# Minibinder substitutions against a putative restriction endonuclease domain-containing protein

The target is a putative restriction endonuclease domain-containing protein from Gammaproteobacteria.

Target sequence: MIAPELLPHYTWEDCRRWEGDWELIAGIPYAMAPGPTARHQRLSLKIARQLDEQLERCDDCQVLFETDWIVRDDTVVRPDVMVICGGIEGDWPTRTPRLIFEVVSPSTALRDEKLKFELYQDEGVAHYVLVYPDLRTAKVWRLRDGRFVKRADAVNETLDFDLAGDFRIAFDFSRIWP

Starting binder: VTEEQVKKALELRKTFLEQLPKDIKQLQKDLKKQGLSSDEMAIEMNQFIPDQYADYFKKLMKILS

This is the structural model for those sequences.
């Protein structure tokens, strides 16, 4: 085992000075595509719109998209769509989202399926959804006893997502596809 | 692991952390000249960076052996 002080390690303050958009996971930088495709953005918009419509009845939770989540000084991610409950102090959320959607692309697949999966699991994200546009399917995971358990492969189903304060979203997957 | 090995490892770490941003900036310039799409540039960067970390760990293991 290598001592932690010998591992290369960047902070968010370091990466903010670099050209381009970056995610940072455990001190390791990952490049983001600076201009997502129209299809990707249309899908993300449809997801966010449906969530935002239902959250109008919720005082405590809000949907954000394309916004940095500051997990810690060496870990900052930008989920495609997330639901934050409990308010936002400052310019970026630091609280763990209850629900995250990632719209998978070739450049993000490994990160979404492996690194972010483990990060979100360890941080206590209650619901994680991987959306695959080319396959027209979504993989839905739910946190149970500290681990993500596969809940469904969704195409046209409606699934409930429990949020804070007994508030529940009924998410209709048939409404997000082009 | 000796105190001298740790000193060499920390110097390697410092050099790596200072050089990687410079190498990233140069690669970005080269890729823009090639006319790559945003996705293609991200793919190249996300292959380049892990390769640099792999080289770092090879050098580190030599120091600590």

All structures and binding outcomes here are computer predictions, not measurements.

## Variant 1: K32G, Y53L

With K32G and Y53L, predicted binding is about the same as for the starting design. Glycine in binder helix 1 gives up K32's salt bridge to target E19. In helix 2, leucine keeps the tyrosine's contacts with target P8 and I28, and binder F57 now also reaches that proline. The salt bridge and the tyrosine ring both look dispensable here. The starting sequence remains the working design.

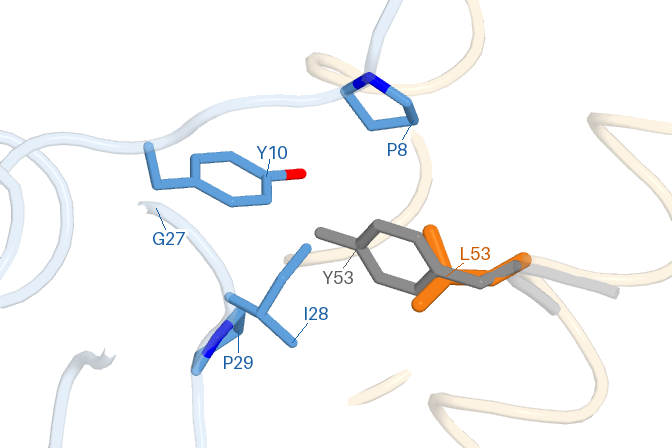
Binder Y53L beside target P8, Y10 and I28, with the old side chain gray, the new one orange and target residues blue. Here and below, any dashes link polar atoms that lie close in one sampled model; a bond that most other predictions lack is treated as absent in the text.

## Variant 2: F16K, M61F

The variant carrying F16K and M61F is predicted to bind more weakly. Binder K16 still lies against target P8, but a charged, flexible chain may suit proline less well than an aromatic ring does. Binder M61 only grazes target I2, and F61 finds no stable partner. Either substitution could be responsible, and neither is kept.

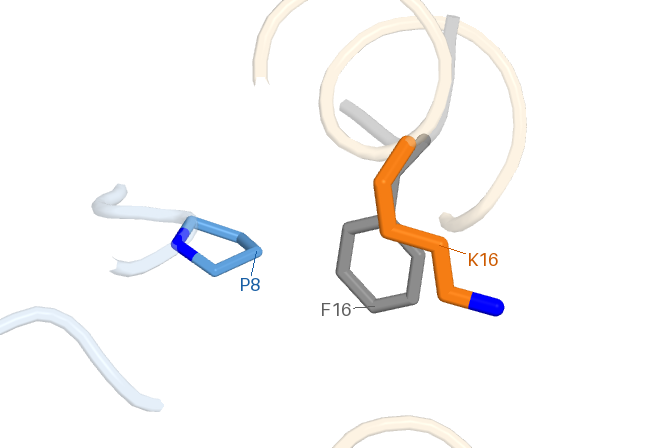
Binder F16K next to target P8.

## Variant 3: L20I, Y53S

L20I and Y53S make predicted binding much weaker. Binder I20 keeps target Y10 and adds W18, but the small, polar S53 loses target I28 and hardly reaches P8. Binder R13 and L17 also lose hydrogen bonds to target L7 and Y10, respectively. Removing bulk at position 53 may unsettle this whole patch, and the pair is dropped.

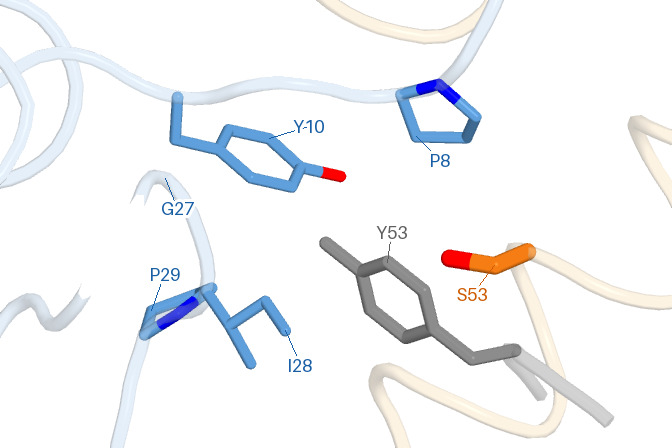
Binder Y53S among target P8, Y10, I28 and P29.

## Variant 4: Q28D, D39R, I43T, Y56R

Combining Q28D, D39R, I43T and Y56R gives a design predicted to bind far more weakly. It cannot be placed reliably on the target, so its contacts are unknown. In the working design, which stays, binder Q28 and Y56 hydrogen-bond to the backbone of target E19 and L6, while binder D39 and I43 sit by target S107. An acid near target E19 and an arginine near nonpolar P8 are plausible liabilities.

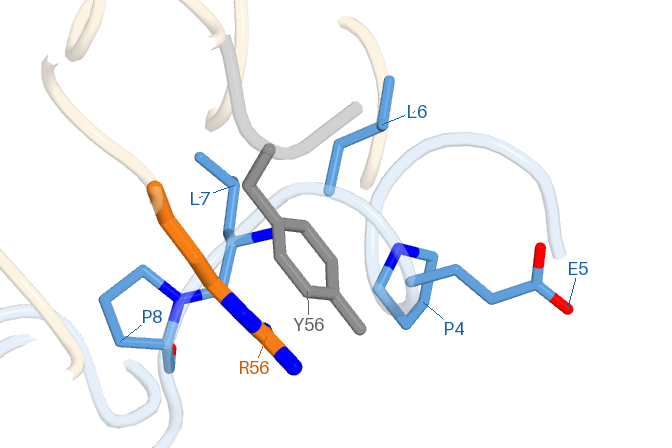
Binder Y56R with the target stretch from P4 to P8.

## Variant 5: N46H, Y56M

Predicted binding weakens with N46H and Y56M, both in helix 2. Histidine trades N46's hydrogen bond to the backbone of target A31 for one to target S107. Methionine stays on target P8 but cannot make the tyrosine's hydrogen bond to target L6. Binder M45 loses target W22, and new contacts from binder R13 and L64 apparently do not compensate. Neither substitution is retained.

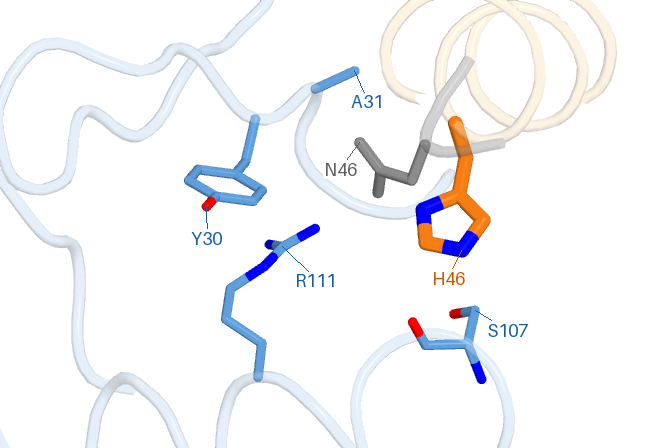
Binder N46H near target Y30, A31, S107 and R111.

## Variant 6: L20F, Y53I

With L20F and Y53I, the binder is predicted to bind more weakly. Binder F20 keeps target Y10 and reaches W18, while binder I24 loses that tryptophan, suggesting competition for space. Binder I53 holds target I28 but, unlike leucine in variant 1, loses P8, so side-chain shape may matter here. The working design is unchanged.

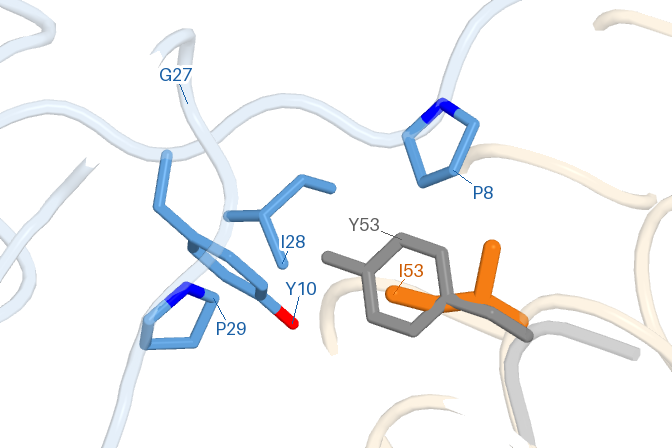
Binder Y53I with target P8, Y10, I28 and P29.

## Variant 7: I24V, I43T, I49M, L64I

I24V, I43T, I49M and L64I leave predicted binding essentially unchanged. Binder V24 still meets target W18 and W22, while position 49 shifts from target W22 to W18 and P29. Binder T43 loosens its contact with target S107, and position 64 brushes target I2 instead of L6. The tryptophan patch seems to accept several nonpolar shapes. The set is not carried forward.

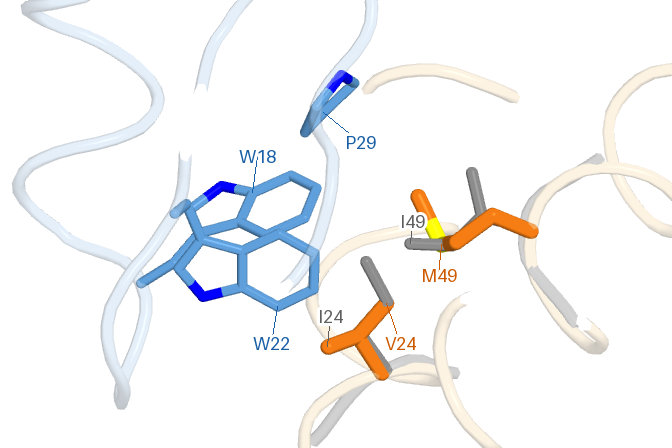
Binder I24V and I49M beside target W18, W22 and P29.

## Variant 8: L17M, S38G

The design with L17M and S38G is predicted to bind more tightly. In helix 1, methionine preserves leucine's contacts with target P8 and Y10, including the backbone hydrogen bond, and adds target H9. Binder R13 also settles against target L7. In helix 2, glycine gives up most of serine's contact with target P34. The longer, flexible methionine is the likelier contributor, though it is not tested alone. Both substitutions enter the working design.

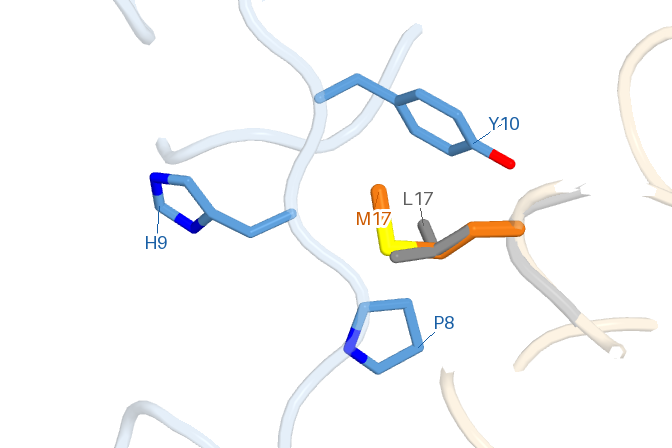
Binder L17M alongside target P8, H9 and Y10.

## Variant 9: M17F, L20F

A large loss of predicted binding follows M17F and L20F. Binder F17 retains target Y10 but loses P8 and H9. Binder F20 extends from target Y10 to W18 and P29, and binder I24 again loses W18. Two rigid rings a helical turn apart may crowd this site, and the working design keeps M17 and L20.

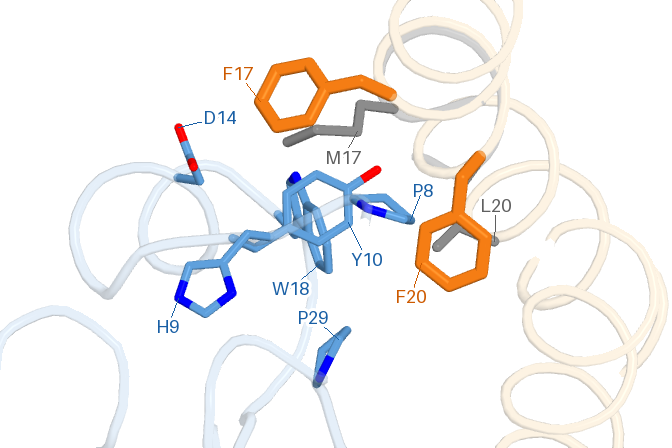
Binder M17F and L20F with target P8, H9, Y10, W18 and P29.

## Variant 10: I43L, F57H, L60V, M61F

Predicted binding holds about level with I43L, F57H, L60V and M61F. Binder L43 stays on target S107, and binder H57 and V60 still meet target I2. Position 57 loses target L7 and position 61 loses target I2, with no evident net cost. The end of helix 2 appears tolerant, but none of these substitutions is adopted.

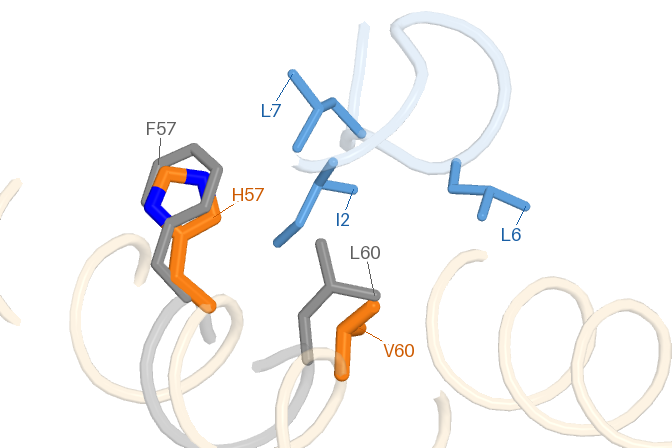
Binder F57H and L60V near target I2, L6 and L7.

## Variant 11: L27K, Y56F

L27K and Y56F tighten predicted binding. Binder position 27 has no lasting target contact as leucine or lysine. Binder F56 remains against target P8 but lacks the hydroxyl that bonded to the backbone of target L6. Binder P21 and M45 also lose target Y10 and W22, respectively, so the contacts do not explain the gain. Both substitutions join the working design.

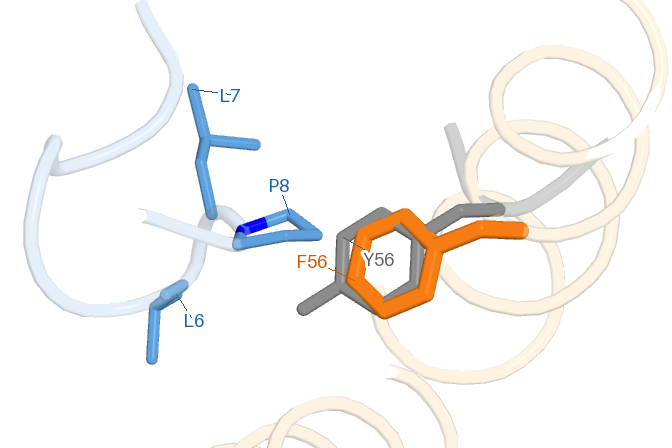
Binder Y56F beside target L6, L7 and P8.

## Variant 12: V6R, Q28R

V6R and Q28R make little difference to predicted binding. Where binder V6 only skims target L6, arginine forms a salt bridge with target E5. Further along helix 1, R28 loses glutamine's hydrogen bond to the backbone of target E19, and binder K32 loses its salt bridge there. These effects may cancel, or each may be small. The working design stands.

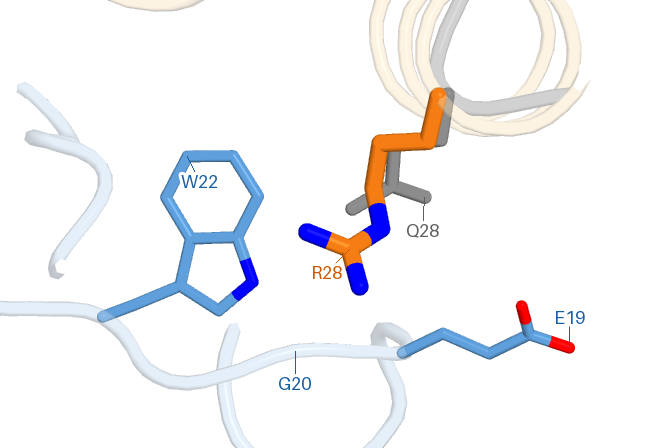
Binder Q28R near target E19, G20 and W22.

## Variant 13: V6R, K8R

With V6R and K8R, the binder is predicted to bind about as tightly as the working design. Binder R6 again pairs with target E5, while binder position 8 has no stable contact before or after. Nothing is lost elsewhere, which suggests that the salt bridge adds little by itself. The pair is set aside.

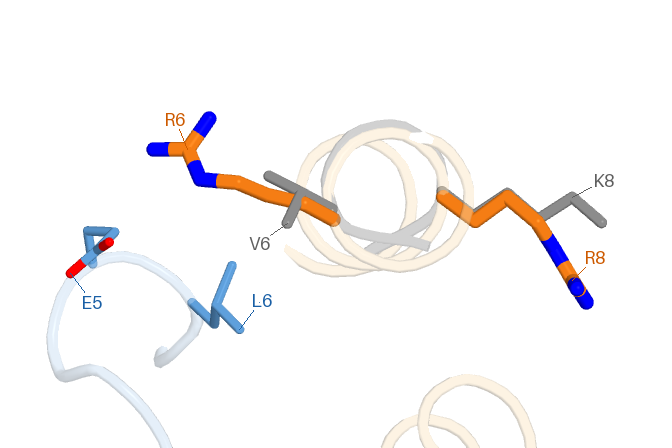
Binder V6R and K8R with target E5 and L6.

## Variant 14: F16L, P21L, F57Y, L64I

F16L, P21L, F57Y and L64I together weaken predicted binding. Binder L21 and Y57 keep target W18 and I2, respectively, and binder I64 moves onto target I2. However, binder L16 makes only glancing contact with target P8, and binder R13 loses its hydrogen bond to target L7. As in variant 2, removing the F16 ring may be costly despite contacts gained elsewhere. None is kept.

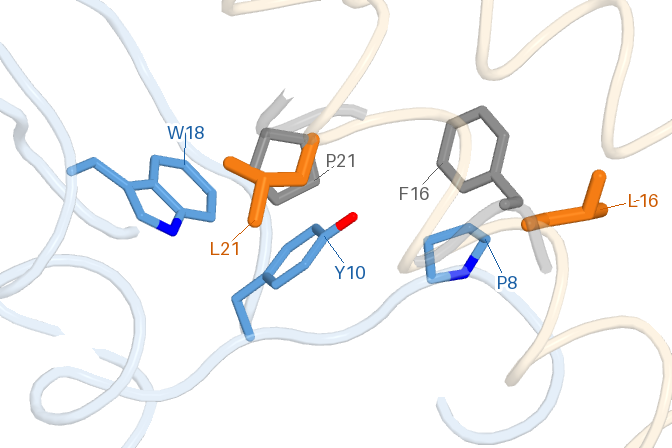
Binder P21L and F16L with target P8, Y10 and W18.

## Variant 15: V6R, A9G, I24L, A54G

The variant with V6R, A9G, I24L and A54G is predicted to bind more tightly. Binder R6 forms its salt bridge with target E5, and binder L24 meets target W18 and W22 as isoleucine did. Binder G9 largely gives up alanine's contact with target L6, while position 54 stays off the interface. Elsewhere, binder D39 gains a hydrogen bond to target S105 and contact with P106. Since V6R brings no gain in earlier variants, a subtle repositioning by the leucine or glycines may contribute. All four are carried forward.

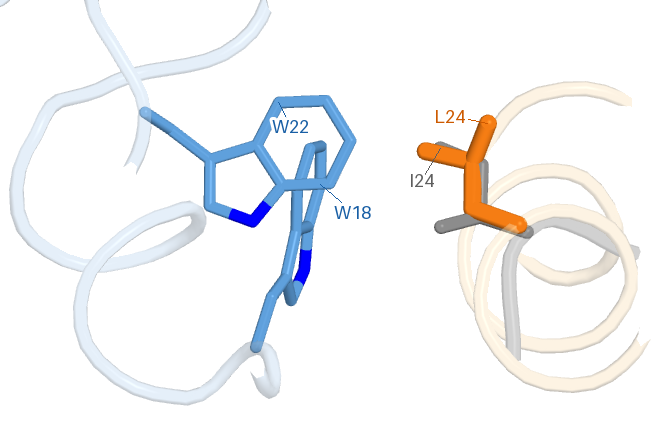
Binder I24L against target W18 and W22.

## The final design

Variant 15 is the best overall and is predicted to bind far more tightly than the start. It carries V6R, A9G, L17M, I24L, L27K, S38G, A54G and Y56F.

Final sequence: VTEEQRKKGLELRKTFMEQLPKDLKQKQKDLKKQGLSGDEMAIEMNQFIPDQYGDFFKKLMKILS

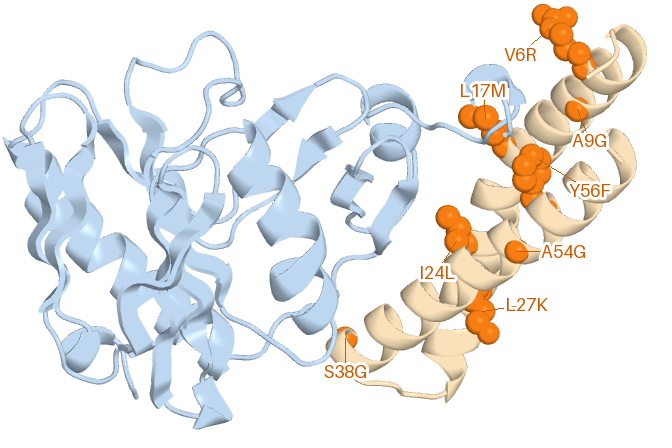
The final complex, with the target pale blue, the binder pale orange and side chains that differ from the start as orange spheres.

## What this target wants from a binder

The predictions favor nonpolar coverage of the target stretch from L6 to Y10, although every variant combines substitutions, so individual preferences are inferred. Around target P8, they favor aromatic rings at binder positions 16 and 56, methionine at 17, and tyrosine or leucine at 53. Target Y10, W18 and W22 suit aliphatic side chains at binder positions 20, 24 and 49.

The favored polar contacts run from binder R13, Q28 and N46 to the target backbone, and from binder D39 to target S105 and S107. Individual salt bridges seem to matter less, as do the exact side chains facing target I2.

Changes to avoid in the binder are those that accompany weaker predicted binding: removing the ring at 16 or 56, phenylalanine at 17 or 20, serine or isoleucine at 53, histidine at 46, and several simultaneous charge changes at the interface.